# Mutating a minibinder against an Asp23/Gls24 family protein

The site poses a mixed chemical problem: a strand edge offers backbone hydrogen bonds, while nearby valines and a leucine offer nonpolar surface bordered by glutamates and lysines. It belongs to an Asp23/Gls24 family envelope stress response protein from Actinomycetota, possibly one domain of the full chain. All structures and binding changes described here are computed, and none is measured.

Target sequence: MVSLKGRKIERGGIIVVTKKKATFIEEKGVRVEIAESVIAATAIENISDIPGIAGFRDGKIDKVVGRLARGKPTKSVIVTPKEKELVDVDLYLVVQPRVSIPKISNSVKKLIKENIQTLTKVNVDNTIIHVSGIDISKS

Starting 65-residue minibinder: MSRVQREILRALREFIRAIERGEEPPEVNGIKISPYARERSEEGRDPREILLEYARERRDELESL

Predicted starting complex, target first:
């Protein structure tokens, strides 16, 4: 990770985030590198609008969103770069009781693909939705 | 406008401002924009102009969503 704390070290005035398989778009003579945490945050935009989702494996939706907004990875939203402009996404959900898992899964896959492709131009290859648990919390 | 869309737009606006001032474009919110081909620069376009044109077009695109 080369952060602003890294002070744009020694790259001819241009800083490249290169540690692992960074996701990037190359077009019109420009390279746009996008951190995995940004793509992950983009993937789950408005996910709380889908009925039947109680949260993520790591906690409530807002906690995971906040963590990603600070550039931190989570175990709930895993973005794996494949080639330039192409990623896989694994999402680990907690669902409410008595929900249709296939219906939720299809809705979430569609949301992830639309969010990422519309906002970042990165393509999504595979999306896997893991149901990590069912929220049965009651007083 | 979504929160992620607003953050991407903010990053683009900061990139544009830095390029206009002749400053090193920052990495903002995990997004970094750079030229990727020296041959294109050598063939008649200032890399700063390429970056600025791209960033302005992308900004306008996102604002129209």
């Amino acid at each position: 990770m080369v952060s602003l704390k890294g002070r744009k070290i020694e790259r001819g005035g241009i800083i490249v985030v290169t540690k692992k398989k960074a996701t990037f778009i190359e077009e019109k003579g420009v390279r746009v590198e996008i951190a995995e945490s940004v793509i992950a945050a983009t993937a789950i935009e408005n996910i709380s609008d889908i009925p039947g989702i109680a949260g993520f494996r790591d906690g409530k939706i807002d906690k995971v969103v906040g963590r990603l907004a600070r550039g931190k990875p989570t175990k709930s939203v895993i973005v794996t770069p494949k080639e330039k402009e192409l990623v896989d996404v694994d999402l680990y959900l907690v669902v409410q009781p008595r929900v249709s898992i296939p219906k939720i899964s299809n809705s979430v896959k569609k949301l992830i693909k639309e969010n990422i492709q519309t906002l970042t131009k990165v393509n999504v290859d595979n999306t896997i939705i893991h149901v990590s648990g069912i929220d049965i919390s009651k007083s | 406008m979504s929160r992620v869309q607003r953050e991407i737009l903010r990053a683009l606006r900061e990139f544009i401002r830095a390029i206009e001032r002749g400053e090193e474009p920052p990495e903002v919110n995990g997004i970094k924009i750079s030229p990727y081909a020296r041959e294109r620069s050598e063939e008649g376009r200032d890399p700063r102009e390429i970056l600025l044109e791209y960033a302005r077009e992308r900004r306008d695109e996102l604002e129209s969503l």

The binder's strand pairs with target Arg31 and Glu33. Its first helix lies against target Thr42, Glu45 and Leu119, and its third against target residues 27–32 and Lys121. Each round mutates the incumbent, the best design so far; mutated residues always belong to the binder.

## Round 1: Gln5→Arg/Pro35→Phe/Ile50→Val

Gln5, in the first helix, packs against target Leu119. Pro35, in the strand, grazes target Gly29 and Val30, and Ile50, in the third helix, rests on that same Gly29. The predicted interface is worse than the incumbent's. The variant has no reliable placement on the target, and the three effects cannot be separated.

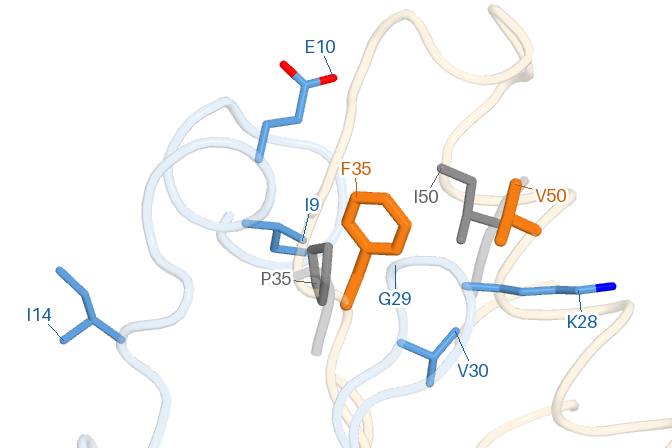
Pro35→Phe and Ile50→Val near target Lys28, Gly29 and Val30, with old side chains gray, new ones orange and target residues blue. Only one of the repeated predictions is pictured each time, with dashes for its possible hydrogen bonds; the text goes by what most predictions agree on, which may be fewer bonds.

## Round 2: Ser2→Glu/Ile8→Asp

Ser2, in the N-terminal loop, touches target Glu45, and Ile8, in the first helix, contacts target Leu119. The pair is a large predicted regression, with no dependable binding geometry. One carboxylate would approach another and the second would face a leucine, so either could be responsible.

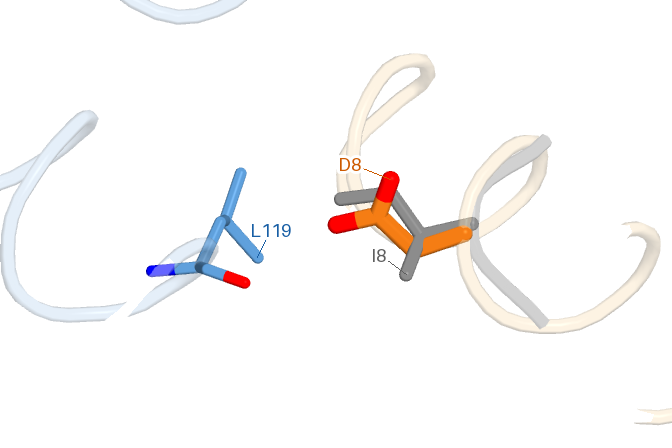
Ile8→Asp beside target Leu119, with the variant overlaid on the earlier design's pose.

## Round 3: Ser34→Asn

Ser34 forms a backbone hydrogen bond from the strand to target Arg31. The complex bearing Asn34 is likely far looser than the incumbent's, and its arrangement is uncertain. Asparagine has the same backbone groups, so that bond alone does not explain the result; its larger side chain or weaker preference for strands may disturb the pairing.

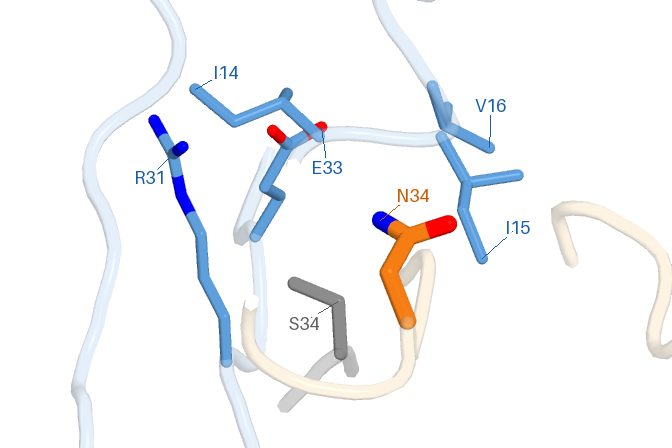
Ser34→Asn near target Ile14, Val16, Arg31 and Glu33.

## Round 4: Tyr54→Arg

From the third helix, Tyr54 hydrogen-bonds to target Glu27 and packs against target Glu27, Lys28, Val30 and Val32. Relative to the incumbent, arginine is predicted to disfavor complex formation, and no clear pose emerges. It could pair with the glutamate, but probably cannot replace the ring's broad contact with the valines.

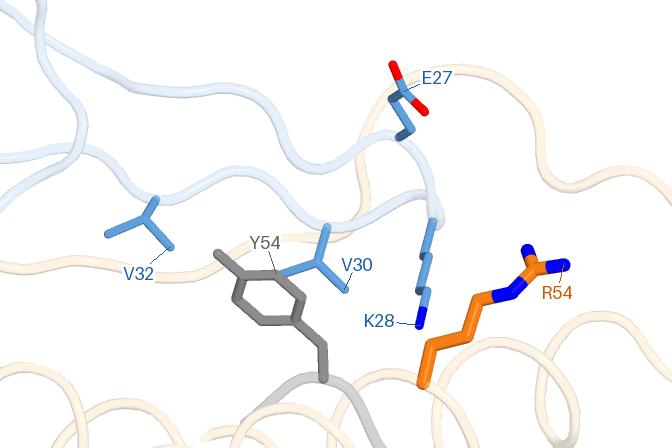
Tyr54→Arg among target Glu27, Lys28, Val30 and Val32.

## Round 5: Gln5→Asn

This mutation removes one methylene from the glutamine that lies on target Leu119. Predicted binding is impaired, and the binder's position becomes uncertain. Asparagine has less reach and favors helices less, either of which could weaken this end of the interface.

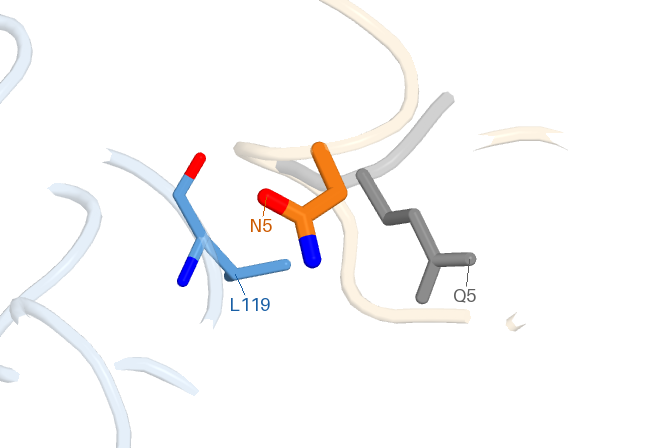
Gln5→Asn beside target Leu119, with the variant superposed on the earlier design's pose.

## Round 6: Glu27→Tyr/Ile31→Ala

Binder Glu27 occupies a loop without persistent target contact, while Ile31, in the strand, lightly brushes target Val32 and Glu33. The modelled interface is far worse, with no trustworthy pose. So little direct contact does not account for the loss, although Ile31 may support the binder's own strand.

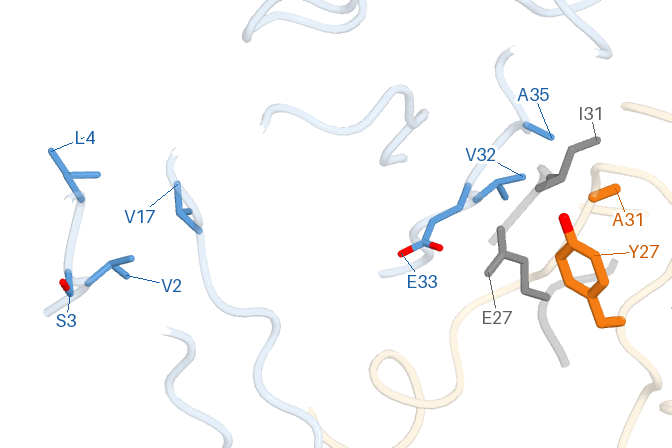
Ile31→Ala and Glu27→Tyr, with target residues including Val32, Glu33 and Ala35.

## Round 7: Ala37→Glu/Glu42→Ala

Both positions lie in the second helix, and neither has a sustained contact with the target. The pair is a predicted improvement and becomes the incumbent. The new residues make no lasting contact either, so the gain is unexplained; moving the charge may act indirectly through the helix.

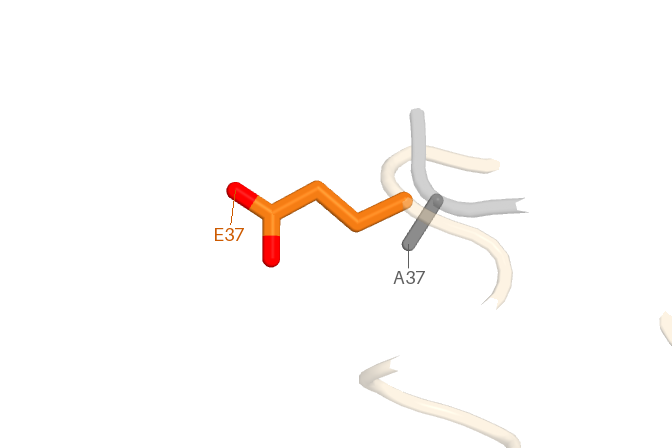
Ala37→Glu, with no target residue near enough to be drawn.

## Round 8: Gly30→Glu

Gly30, in the loop before the strand, makes a backbone hydrogen bond to target Ala35. The complex with Glu30 is likely tighter, and the mutation is carried forward. Glutamate keeps that bond, packs against Ala35 and hydrogen-bonds to target Ser37. These additions plausibly outweigh the contact lost between binder Ile33 and target Val32.

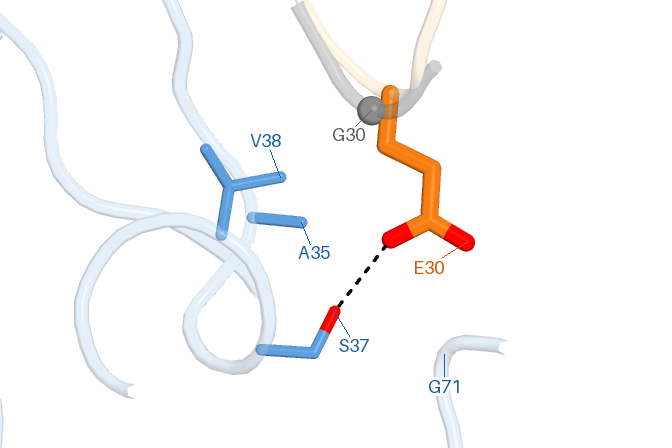
Gly30→Glu beside target Ala35, Ser37 and Val38.

## Round 9: Pro35→His/Tyr54→Asn

Pro35 now just reaches target Gly29 and Arg31, and Tyr54 retains its contacts with target Glu27, Lys28, Val30 and Val32. The pair is predicted to disfavor complex formation strongly, leaving no credible pose. Loss of the aromatic ring is a likely contributor, given round 4, but the histidine may share responsibility.

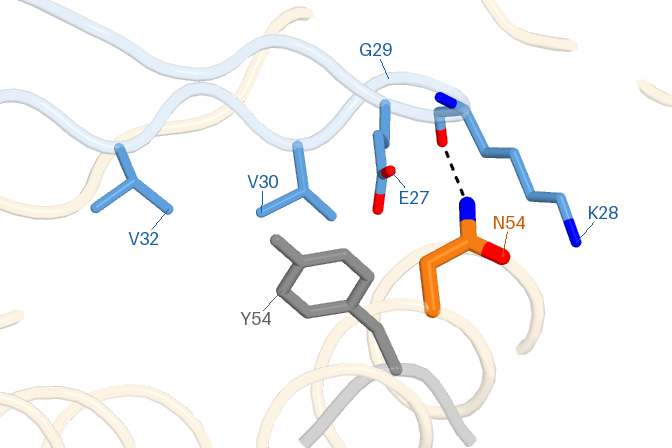
Tyr54→Asn among target Glu27, Lys28, Val30 and Val32.

## Round 10: Glu7→Leu/Glu30→Gly/Arg48→Gln

Glu7, in the first helix, and Arg48, in the third, have no regular target partners. Glu30 engages target Ala35 and Ser37. Predicted binding is improved, and this variant takes over as incumbent, undoing the round 8 mutation.

Leu7 packs against target Ala69, while Gln48 has no stable contact. Gly30 keeps only the backbone bond to target Ala35. Binder Ile33 regains target Val32, and binder Leu62 loses a contact with target Leu119. The new nonpolar contact is an attractive explanation, but it is not isolated, and the result does not show that glycine outperforms glutamate.

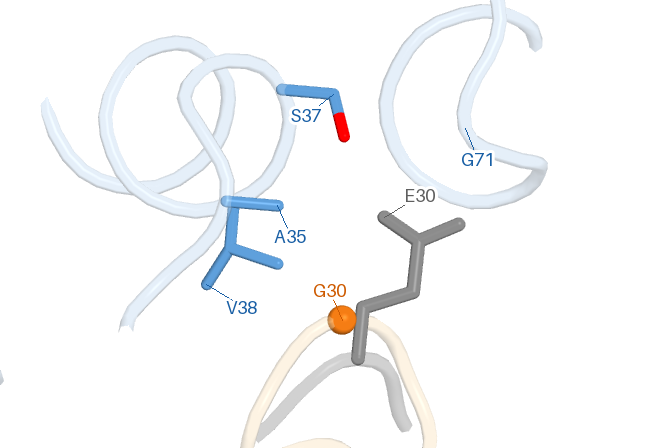
Glu30→Gly beside target Ala35, Ser37 and Val38.

## Round 11: Ser2→Pro/Arg58→Glu

Ser2 now hydrogen-bonds to target Glu45 as well as packing against it. Arg58, in the third helix, hydrogen-bonds to the backbone of target Leu119 and lies against target Lys121 despite their like charges. The predicted interface is far worse than the incumbent's.

Pro2 keeps the packing but loses the hydrogen bond. Glu58 forms a salt bridge with target Lys121, yet gives up the backbone bond and approaches the negative target Glu27. The two lost bonds and the new repulsion may together outweigh the salt bridge.

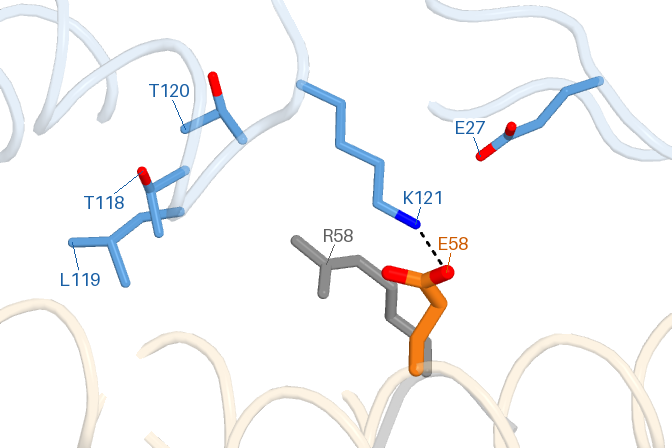
Arg58→Glu near target Glu27, Leu119 and Lys121.

## Round 12: Gly30→Lys/Arg58→Phe

Gly30 bonds to the backbone of target Ala35, and Arg58 to that of target Leu119. The combination is a large computed regression. Lys30 keeps its bond and adds packing on target Val38, whereas Phe58 rests on target Lys121 with no hydrogen bond. Binder Ile8 moves from target Leu119 to Val38, and binder Leu62 reaches Leu119. The missing bond and shifted packing may both matter, but neither mutation is isolated.

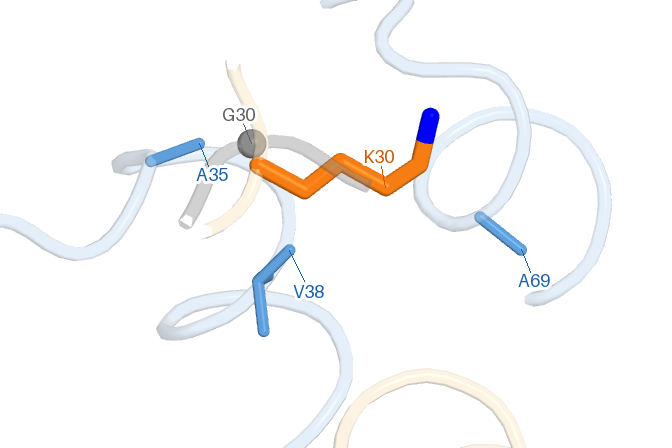
Gly30→Lys near target Ala35, Val38 and Ala69.

## Round 13: Lys32→Asn

Lys32 pairs with target Glu33 through a backbone hydrogen bond in the strand. The complex bearing Asn32 is likely looser. The bond survives, so the contacts offer no explanation. Weaker strand preference, as proposed in round 3, or loss of positive charge near the glutamate could contribute.

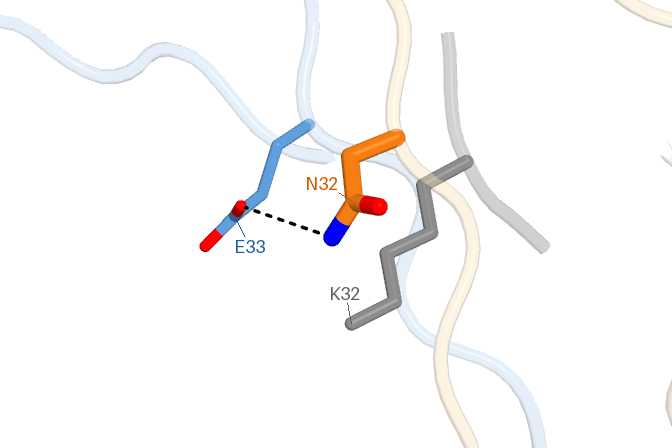
Lys32→Asn opposite target Glu33.

## Round 14: Arg58→Gly

This mutation alone removes the side chain that spans target Leu119 and Lys121. It is predicted to disfavor complex formation. Gly58 holds no target contact, binder Ile8 loses target Leu119, and binder Glu61 loses its salt bridge with target Lys121. All three replacements of Arg58 lack its bond to the target backbone, suggesting an anchoring role, although glycine may also loosen the helix.

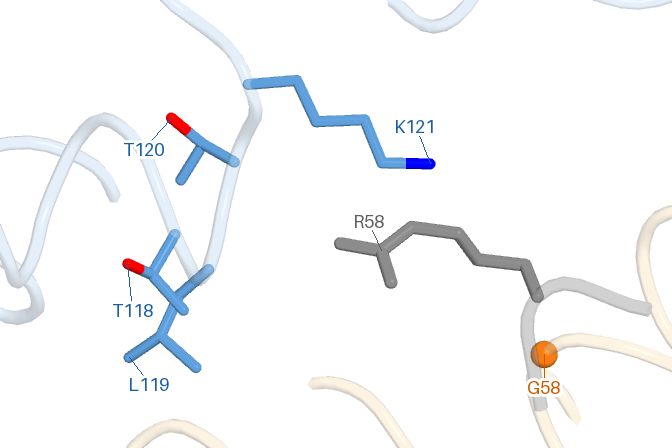
Arg58→Gly near target Thr118, Leu119, Thr120 and Lys121.

## Round 15: Gly30→Phe/Tyr54→Ile

Gly30 supplies the backbone bond to target Ala35, while Tyr54 covers target Val30 and Val32 and bonds to target Glu27. Predicted binding is severely impaired, and no pose can be assigned with confidence. Isoleucine is nonpolar but lacks tyrosine's reach and hydroxyl, which may be the cause; an effect of Phe30 cannot be excluded.

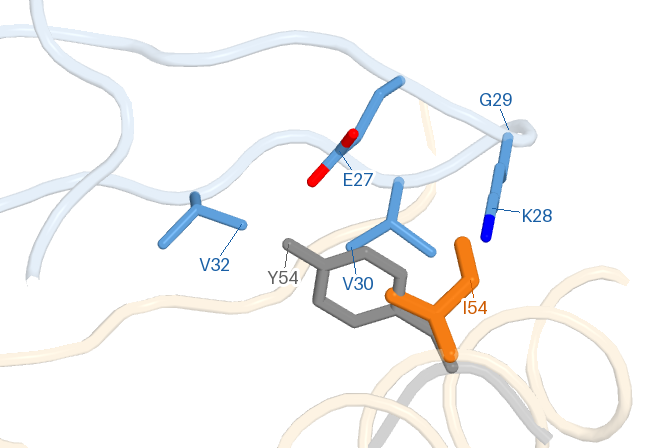
Tyr54→Ile near target Glu27, Val30 and Val32, with the variant placed on the earlier design's pose.

## Round 16: Glu57→Phe

Glu57, in the third helix, forms a salt bridge with target Lys28. The predicted interface is about equal to the incumbent's, and the mutation is not retained. Phe57 packs against the same lysine, so nonpolar contact may compensate for the lost charge pair, or the pair may contribute little.

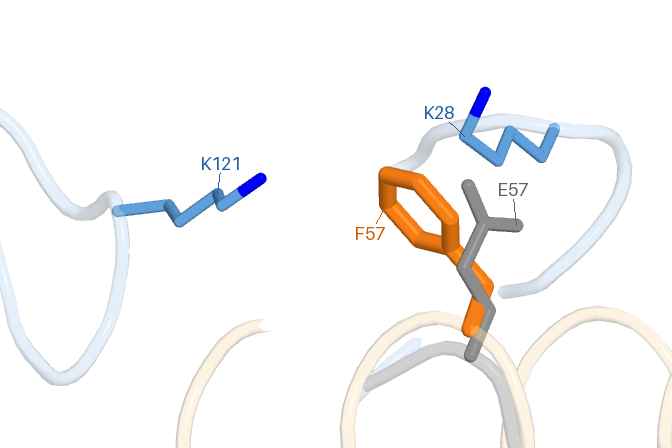
Glu57→Phe near target Lys28 and Lys121.

## Round 17: Asn29→Trp/Ile33→Leu

Asn29, in a loop, makes marginal contact with target Val38, and Ile33, in the strand, packs against target Val30 and Val32. The pair brings essentially no predicted change, and the incumbent stays.

Trp29 packs on target Val38 and Ala69 and hydrogen-bonds to the Ala69 backbone, while Leu33 keeps both valines. Binder Ile31, Arg58 and Leu62 gain contacts with target Val38, Thr118 and Leu119, respectively. Why these additions yield no net gain is unclear.

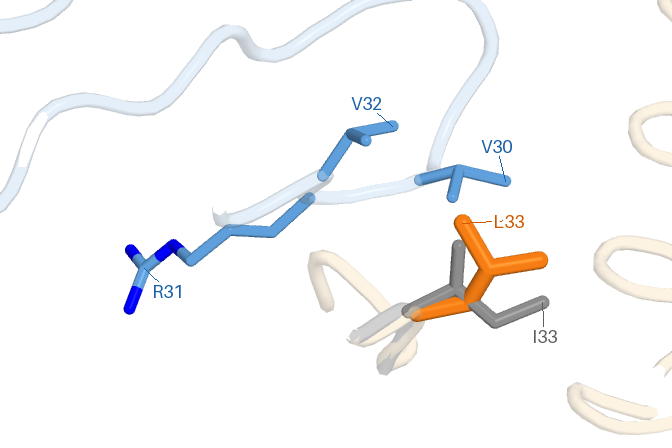
Ile33→Leu beside target Val30, Arg31 and Val32.

## The resulting design

The best design comes from round 10 and carries Glu7→Leu/Ala37→Glu/Glu42→Ala/Arg48→Gln. Its interface is modelled with confidence, and its predicted binding is far better than that of the starting design.

Final sequence: MSRVQRLILRALREFIRAIERGEEPPEVNGIKISPYERERSAEGRDPQEILLEYARERRDELESL

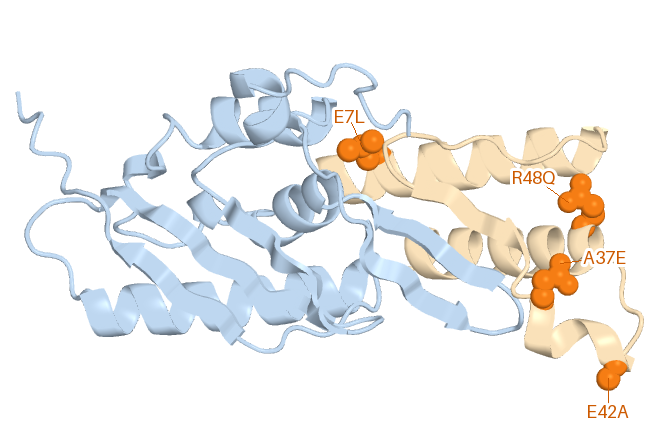
The whole final complex, with the target pale blue, the binder pale orange and side chains that differ from the start as orange spheres.

## What the target wants from a binder

The predictions favor a binder whose backbone pairs with target Ala35, Glu33, Arg31 and Gly29, through positions 30, 32, 34 and 36. Lys32 and Ser34 are each preferred to asparagine. Glycine and glutamate both serve at position 30.

In the third helix, they favor tyrosine at 54, covering target Val30 and Val32 while bonding to target Glu27, and arginine at 58, donating a hydrogen bond to the target Leu119 backbone. Every variant replacing either residue fares worse. Position 57 accepts glutamate or phenylalanine, and position 33 appears to accept isoleucine or leucine.

At the N-terminal end, the favored design places nonpolar Val4 and Ile8 on target Leu119, Leu7 on target Ala69, and the hydrogen-bonding Ser2 beside target Glu45. It retains Gln5, which is preferred to asparagine, and carries Glu37 and Ala42 in the second helix for an unexplained joint gain. The predictions argue against acidic residues at 2 and 8 together, and against treating an added salt bridge or more packing as sufficient evidence of a better design.